Scientist: The target is FeoA, a ferrous iron transport system protein from Sphingomonadales: MRLSDLPLRKAAHISEIDWSSLGEAEAKRLRELGFDEGVAIEALHSGSFFSRDPIAFRVGRMTVAIRRAQASAIRVALA

The starting antibody Fv, numbered sequentially along its heavy (H:) and light (L:) chains, is: VH: EVQLQQSGTVLARPGASVKMSCEASGYSSTDTSFHWVKQRPGQGLEWIGAINPESGRTSYIQKFKGKAKLTAVTSTTSVYMELSSLTNEDSAVYYCTLVIHDLVLEYWGQGTLVTVSA VL: EIVLTQSPVTLSVTPGDSVSLSCRASRDVIVFLHWFQQTSHESPRLLIKYAFQLDSGIPSRFSGSGSGTDFTLSINSVETEDFGMYFCQQIGSPVSTFGGGTKLEIK

Predicted structure:
């Protein structure tokens, strides 16, 4: 499933990242934040009172917020 | 370039109401919200509330419920804040801010000074 | 409503010093905490978004860290243009709040 569709509090790991669908700066930023195949991931919070963006994830040992469009480039497998 | 232009300085009497405006330009997204922030002289920032101009949905911090009323006209990217039952405590600069696609008050207007005096 | 407590209230430093400013939330805000600078009679400026991400055009001497309830803004080698007020803001709930601010002033 896509990371953008991962239910809150479901443990998963990254199975694939479509780097080519991301802008060059976006891809660099995600790599720096620790996104990589096999990394443990969990959705912590989604949206706000006026927007569906961003989504907060635990990525390995980090907590990061990314946009739903960026998350859609990432596939996950449930634990 | 995103720009926010706010309406001019207001001099008001206690008990009156004031309506101020904020007009935004330089963007094309409809996934936006306008947020209003109060700053009294020499004081910190207070978040008042926000409005989604497309849906008309609003959110207010409790202190400003009944004090502030946010409205919008989606076709012009203009939003308004009305303050009612003015007191000296309402004398402040009021900032309009714009959020596009996220939860970040990235774009700020120049502020509207409101002075309430007898 | 989430209370943000900033400390210290005032920091007096000499240009070139390194400083850290604290913001503590009364409840978990995950990473939905931003830092703003206000150095004159102008509108506040966004520095750090989502706890640690520098906004475009912000000098690298600024950095942010933390998650949950404890957050830090660090300035390595303060410059004269950095003196002013610093505010944290949370916005991950139906309403947003600001901290009370930290004044960074020249010694």
């Amino acid at each position: 499933m896509r990371l953008s569709d991962l239910p809150l509090r479901k443990a998963a790991h990254i199975s694939e990242i479509d780097w080519s669908s991301l802008g060059e700066a976006e891809a660099k930023r995600l790599r720096e934040l620790g996104f990589d195949e096999g990394v443990a991931i969990e959705a912590l919070h989604s949206g706000s009172f006026f927007s569906r963006d961003p989504i907060a994830f635990r990525v390995g040992r980090m907590t990061v917020a990314i946009r739903r469009a960026q998350a859609s480039a990432i596939r996950v497998a449930l634990a | 370039e995103v720009q926010l232009q706010q309406s001019g300085t207001v001099l008001a009497r206690p008990g009156a109401s004031v309506k101020m405006s904020c007009e935004a330009s330089g963007y094309s997204s409809t996934d936006t919200s306008f947020h209003w922030v109060k700053q009294r002289p020499g004081q910190g920032l207070e978040w008042i509330g926000a409005i989604n101009p497309e849906s008309g949905r609003t959110s207010y911090i409790q202190k400003f419920k009944g004090k502030a009323k946010l409205t919008a006209v989606t076709s012009t990217t203009s939003v308004y804040m009305e303050l009612s039952s003015l007191t000296n405590e309402d004398s402040a600069v009021y900032y309009c801010t714009l959020v596009i696609h996220d939860l970040v008050l990235e774009y700020w207007g120049q502020g509207t000074l409101v002075t309430v005096s007898a | 409503e989430i209370v943000l407590t900033q400390s210290p209230v005032t920091l007096s430093v000499t240009p070139g010093d390194s400083v850290s400013l604290s913001c503590r939330a009364s409840r978990d805000v995950i990473v939905f905490l931003h830092w703003f600078q206000q150095t004159s009679h102008e509108s506040p400026r966004l520095l750090i978004k989502y706890a640690f991400q520098l906004d475009s055009g912000i000098p690298s001497r600024f950095s942010g860290s933390g998650s949950g309830t404890d957050f830090t803004l660090s300035i390595n080698s303060v410059e004269t243009e950095d003196f002013g007020m610093y505010f944290c803001q949370q916005i991950g709930s139906p309403v947003s709040t600001f901290g009370g601010g930290t004044k960074l002033e020249i010694k």

Every structure and binding effect here is computed, not measured.

L:Pro94, in CDR-L3, grazes target Phe49. Tell me whether L:p.Pro94Val leaves predicted binding better or worse than in the starting design, our reference.

Colleague: Neither; it looks about equal. Valine brushes target Phe49 and Phe50, and H:His101 gains a hydrogen bond to target Asp53, to no evident benefit. Proline stays.

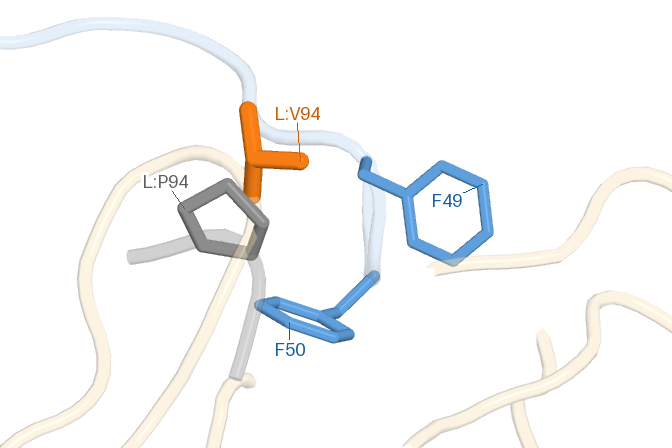
L:p.Pro94Val beside target Phe49 and Phe50, with the old side chain gray, the new one orange and target residues blue. Each close-up shows one of several predicted models, with close polar atoms joined by dashes; the text counts only contacts that most of the models share.

Scientist: H:Asn52, in CDR-H2, rests against target Phe50. True or false: H:p.Asn52Arg strengthens predicted binding.

Colleague: True, it improves, and this mutant becomes the reference. Arginine keeps that contact and hydrogen-bonds to the backbone of Phe50. Meanwhile H:Asp31 trades an unfavorable approach to target Asp53 for a salt bridge and backbone hydrogen bond with the target's own Arg52. Either change could contribute.

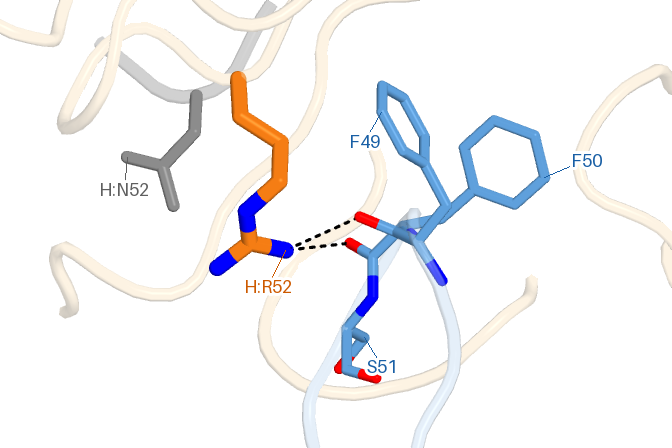
H:p.Asn52Arg with target Phe49, Phe50 and Ser51.

Scientist: L:Phe52, in CDR-L2, lies against target Leu33 and Val64. Would ordering L:p.Phe52Asn be expected to give me a better binder?

Colleague: No, an equivalent one. Asparagine exchanges that hydrophobic packing for a hydrogen bond to the backbone of target Thr63, while H:Asp31 and H:Ser33 lose some contact with the target. Gains and losses may cancel, and the reference stands.

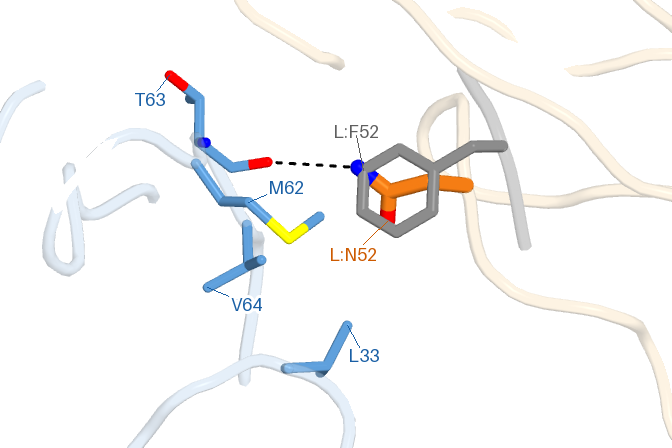
L:p.Phe52Asn with target Leu33, Met62, Thr63 and Val64.

Scientist: H:Val104, in CDR-H3, has no lasting contact with the target. Is the binder predicted to be worse after H:p.Val104Gly?

Colleague: No, far better, and this is the new reference. Glycine only skims target Arg67, but the H:Asp102 backbone now hydrogen-bonds to that arginine, and H:His101 meets target Ser51. The gain comes even though H:Asp31 loses its salt bridge and returns near target Asp53. Glycine's small size and flexibility probably let the loop settle more favorably.

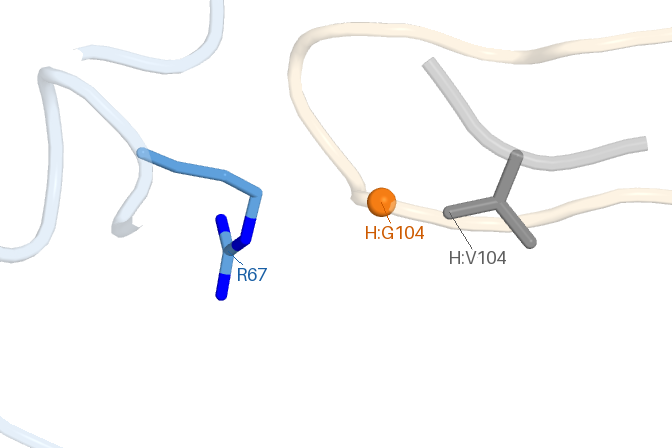
H:p.Val104Gly near target Arg67, with the old binder overlaid on the new pose.

Scientist: L:Phe52 now touches target Leu33, Met62 and Val64. How should L:p.Phe52Gly rank in predicted binding?

Colleague: Level with the reference, so it isn't kept. Glycine makes no steady target contact, which suggests that the ring adds little overall despite its hydrophobic neighbors.

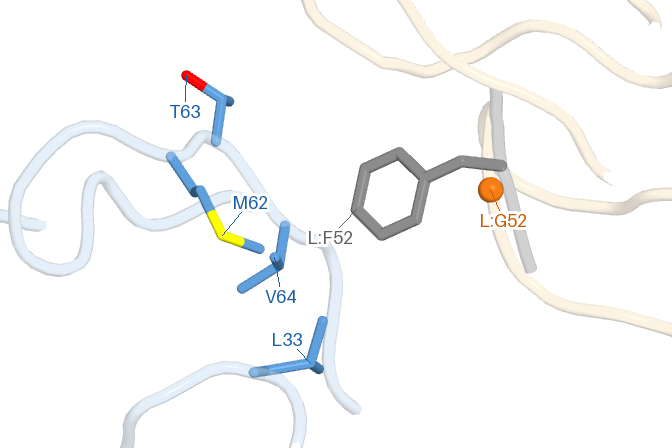
L:p.Phe52Gly with target Leu33, Met62, Thr63 and Val64.

Scientist: L:Ile91, in CDR-L3, makes no persistent target contact. Does L:p.Ile91Val leave modelled binding better or worse?

Colleague: Neither; it is about equal. Valine also stays clear of the target, so trimming one carbon presumably goes unnoticed. Isoleucine remains.

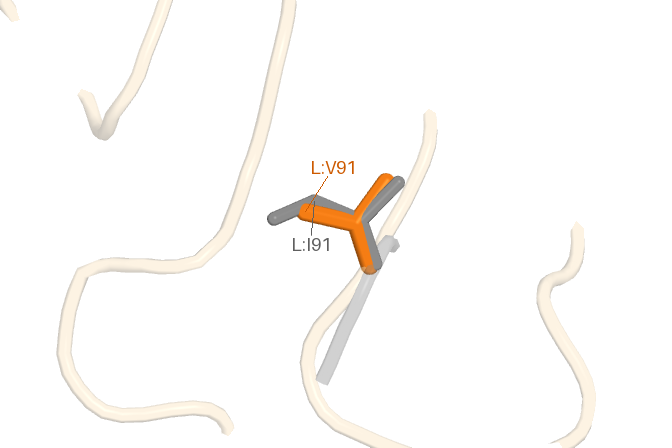
L:p.Ile91Val, with no target residue close enough to draw.

Scientist: Back to L:Phe52, still against target Leu33, Met62 and Val64. True or false: with H:Gly104 in place, L:p.Phe52Asn strengthens predicted binding.

Colleague: True, it improves, and we carry it forward. Asparagine retains contact with Met62 and hydrogen-bonds to the backbone of target Thr63. Since glycine brought no gain, that bond may matter more than removing the ring. It also formed in the earlier, neutral mutant, but this time no contacts are lost elsewhere, so the background seems to count.

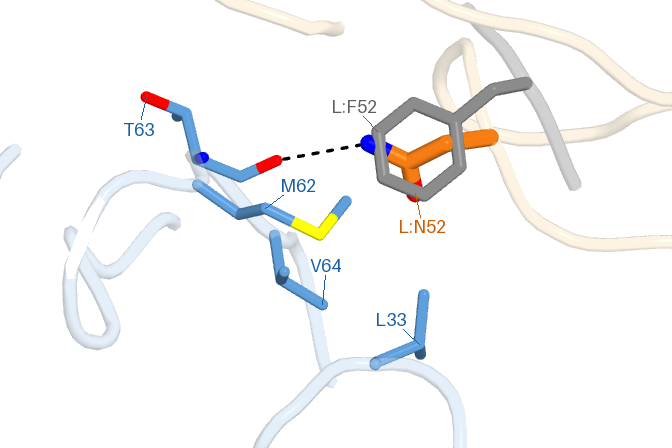
L:p.Phe52Asn in the H:Gly104 background, with target Leu33, Met62, Thr63 and Val64.

Scientist: H:Arg57, in CDR-H2, leans on target Phe49 and hydrogen-bonds to its backbone. Would H:p.Arg57Val give me a better predicted binder?

Colleague: No, an equivalent one, so arginine stays. Valine loses the hydrogen bond but still touches Phe49, suggesting that nonpolar contact is enough here.

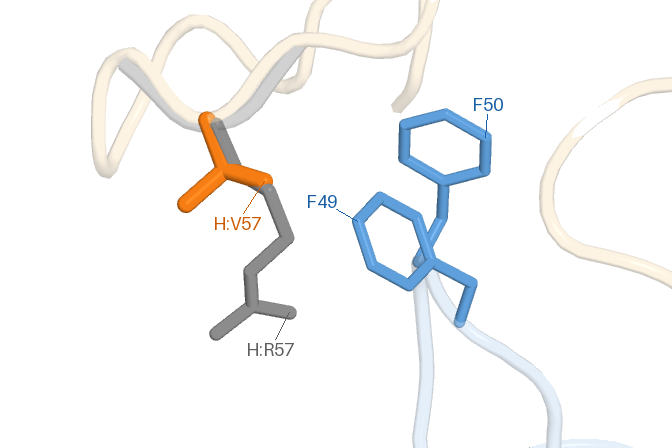
H:p.Arg57Val with target Phe49 and Phe50.

Scientist: H:Arg52 contacts target Phe50 and hydrogen-bonds to its backbone. Is computed binding worse after the reversion H:p.Arg52Asn?

Colleague: No, about the same. In this background asparagine makes the same interactions, backbone bond included, which may explain why arginine has lost its advantage. The reference keeps arginine.

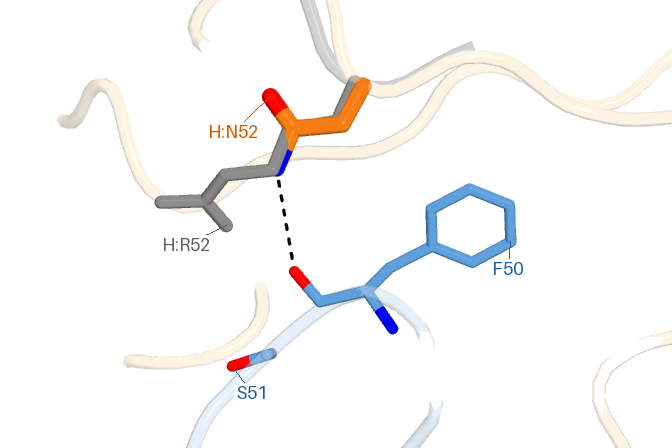
H:p.Arg52Asn with target Phe50 and Ser51.

Scientist: L:Val31, in CDR-L1, sits against target Thr63 and Ala65. Where do the predictions rank L:p.Val31Asp?

Colleague: Far below the reference, so it is dropped. The mutant's placement on the target is too uncertain to read contacts from. Plausibly, pressing a charged group against this largely nonpolar part of the strand strips away its water without compensation.

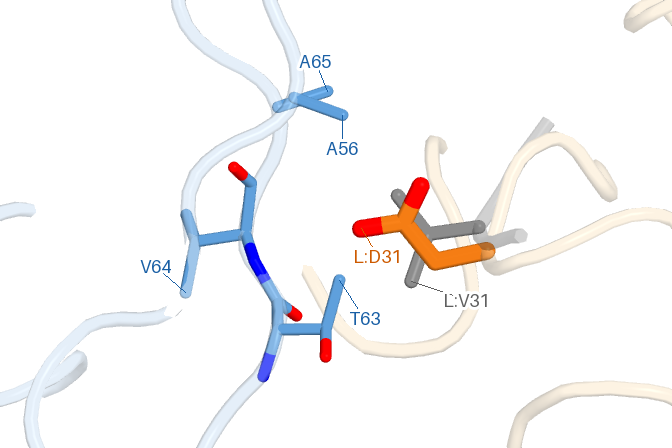
L:p.Val31Asp overlaid on the earlier design's pose, with target Ala56, Thr63, Val64 and Ala65.

Scientist: H:Leu103, in CDR-H3, has only glancing contact with target Arg67. Tell me whether H:p.Leu103Tyr makes predicted binding better or worse.

Colleague: Neither; it looks about equal. Tyrosine also just grazes Arg67, so its ring apparently finds nothing more to grip. Leucine stays.

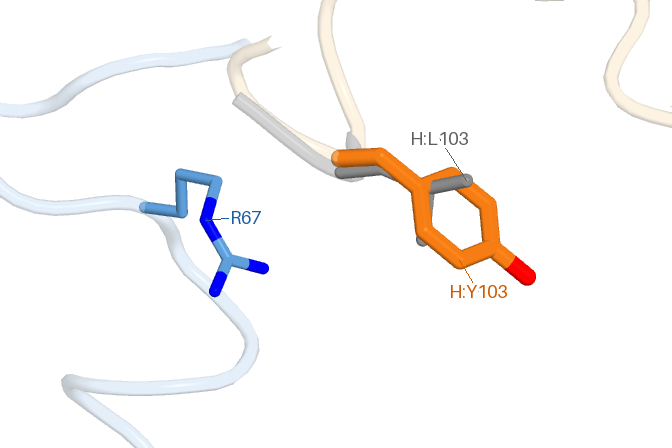
H:p.Leu103Tyr near target Arg67.

Scientist: Take the same leucine at the edge of target Arg67. True or false: H:p.Leu103Gln strengthens modelled binding.

Colleague: False; it is essentially unchanged, as is the reference. Glutamine has the same marginal contact, so this position seems to accept a polar side chain as readily as a hydrophobic one.

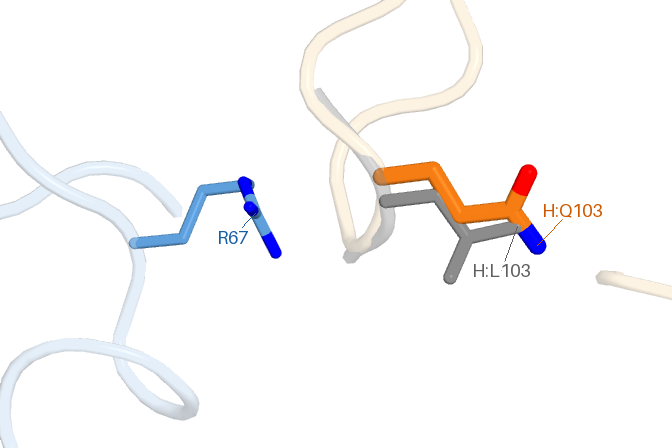
H:p.Leu103Gln near target Arg67.

Scientist: H:Gly104 skims target Arg67. Should I expect a better binder from ordering H:p.Gly104Tyr?

Colleague: No, a far worse one, so glycine stays. Tyrosine finds no stable target contact. H:Leu103 now reaches target Pro54, but H:Asp31 and H:His101 lose their interactions with target Ser51, and H:Arg57 loses its bond to the backbone of target Phe49. As valine also fared much worse than glycine, bulk here probably unsettles the loop and the heavy chain's fit.

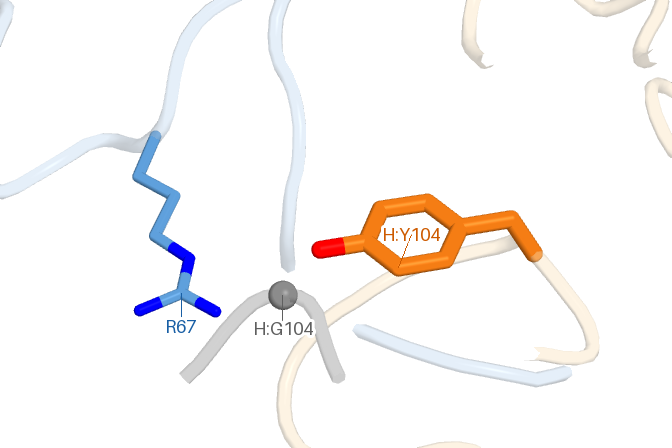
H:p.Gly104Tyr near target Arg67, with the old binder overlaid on the new pose.

Scientist: Return to L:Val31, against target Thr63 and Ala65. Is the binder predicted to be worse after L:p.Val31Gln?

Colleague: Yes, far worse, and valine is retained. Yet glutamine touches target Thr63, Val64 and Ala65 and hydrogen-bonds to the Thr63 backbone, while L:Ser67 also reaches Thr63. Those contacts don't explain the loss. Together with aspartate, it suggests that this spot prefers a compact nonpolar side chain to a polar one, charged or not.

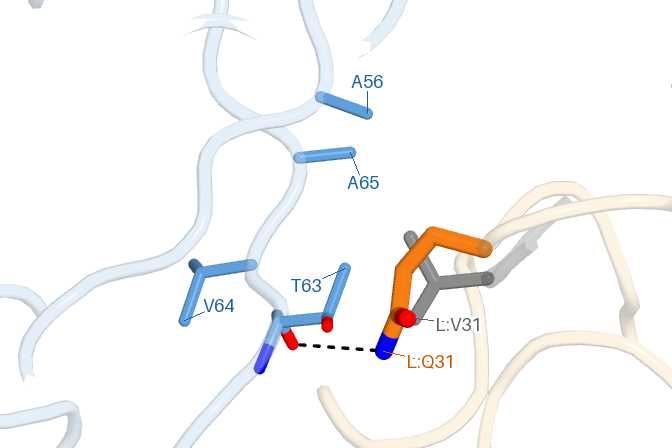
L:p.Val31Gln with target Ala56, Thr63, Val64 and Ala65.

Scientist: H:Leu103 still only brushes target Arg67. How should H:p.Leu103Thr rank in computed binding?

Colleague: Below the reference, so leucine remains. Threonine's backbone hydrogen-bonds to Arg67, which doesn't account for the decline. Unlike leucine, tyrosine and glutamine, threonine branches right next to the backbone and may constrain the loop.

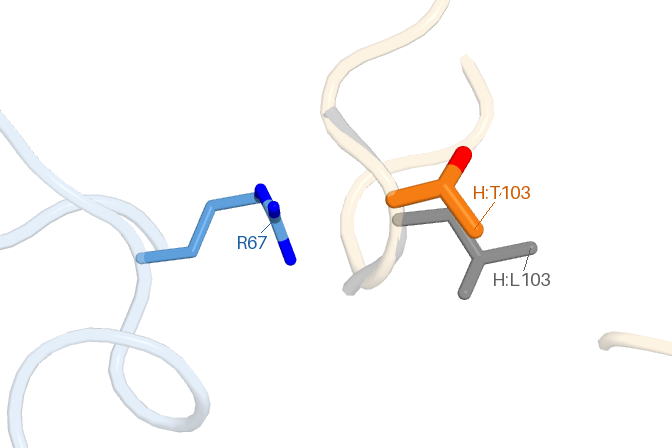
H:p.Leu103Thr near target Arg67.

Scientist: L:Pro94 now rests on target Phe49. In this background, does L:p.Pro94Val leave predicted binding better or worse?

Colleague: Neither; it is again about equal. Valine touches Phe49 too, and either small nonpolar residue seems to serve. Proline stays.

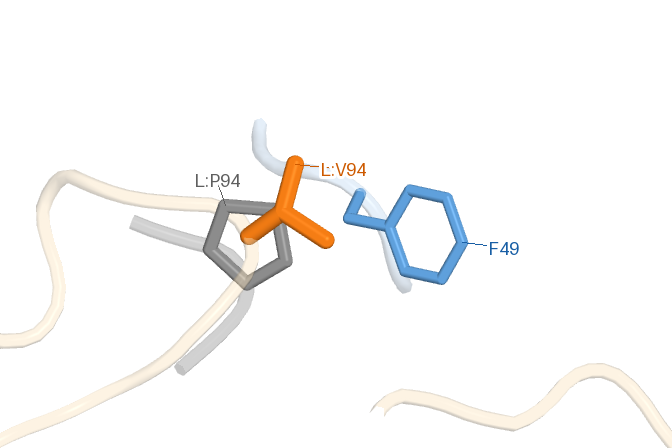
L:p.Pro94Val with target Phe49.

Scientist: L:Tyr50, in CDR-L2, lies against target Pro54 and Ala65. True or false: L:p.Tyr50Lys strengthens predicted binding.

Colleague: False; it gets far weaker, and the mutant is discarded. Lysine keeps contact with Ala65 but loses Pro54. Aromatic rings stack well against proline, and a flexible, charged chain is probably a poor substitute on this nonpolar patch.

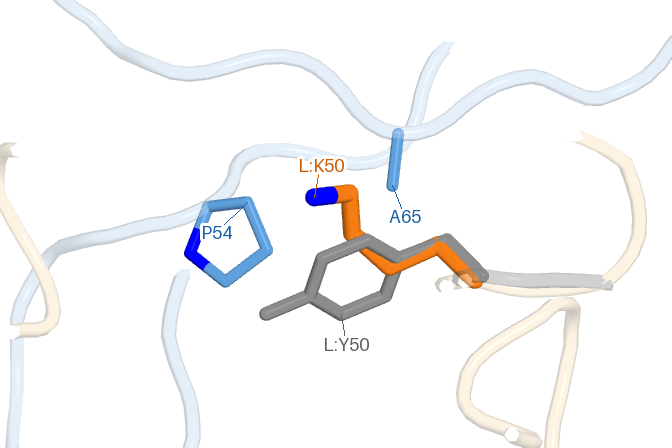
L:p.Tyr50Lys with target Pro54 and Ala65.

Scientist: Which design comes out best overall?

Colleague: The one carrying H:p.Asn52Arg, H:p.Val104Gly and L:p.Phe52Asn. It is predicted to bind far better than the starting design, with a confidently modelled interface. Its sequence is: VH: EVQLQQSGTVLARPGASVKMSCEASGYSSTDTSFHWVKQRPGQGLEWIGAIRPESGRTSYIQKFKGKAKLTAVTSTTSVYMELSSLTNEDSAVYYCTLVIHDLGLEYWGQGTLVTVSA VL: EIVLTQSPVTLSVTPGDSVSLSCRASRDVIVFLHWFQQTSHESPRLLIKYANQLDSGIPSRFSGSGSGTDFTLSINSVETEDFGMYFCQQIGSPVSTFGGGTKLEIK

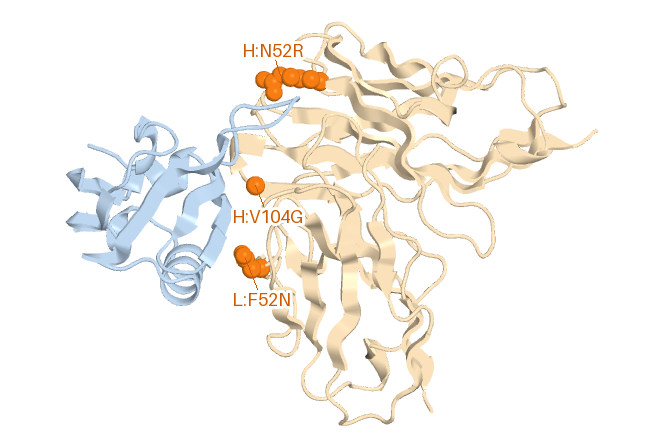
The whole final complex, with the target pale blue, the binder pale orange and the side chains that differ from the start as orange spheres.

Scientist: What does this target want from a binder?

Colleague: On the light chain, the predictions favor compact, nonpolar L:Val31 against target Thr63 and Ala65, aromatic L:Tyr50 over target Pro54, and L:Asn52 bonding to the target's strand backbone. L:Phe32 also covers target His45, Pro54 and Ala56, though it is never varied.

On the heavy chain, they favor glycine at H:104, which seems to let H:His101 and H:Asp102 reach target Ser51 and Arg67. Target Phe49 and Phe50 are cradled by residues including H:52, H:57 and L:94. These accept some variety: arginine or asparagine at H:52, arginine or valine at H:57, and proline or valine at L:94.

The predictions argue against polar replacements for L:Val31, lysine at L:50, bulk at H:104 and threonine at H:103, even when the substitution brings a new hydrogen bond.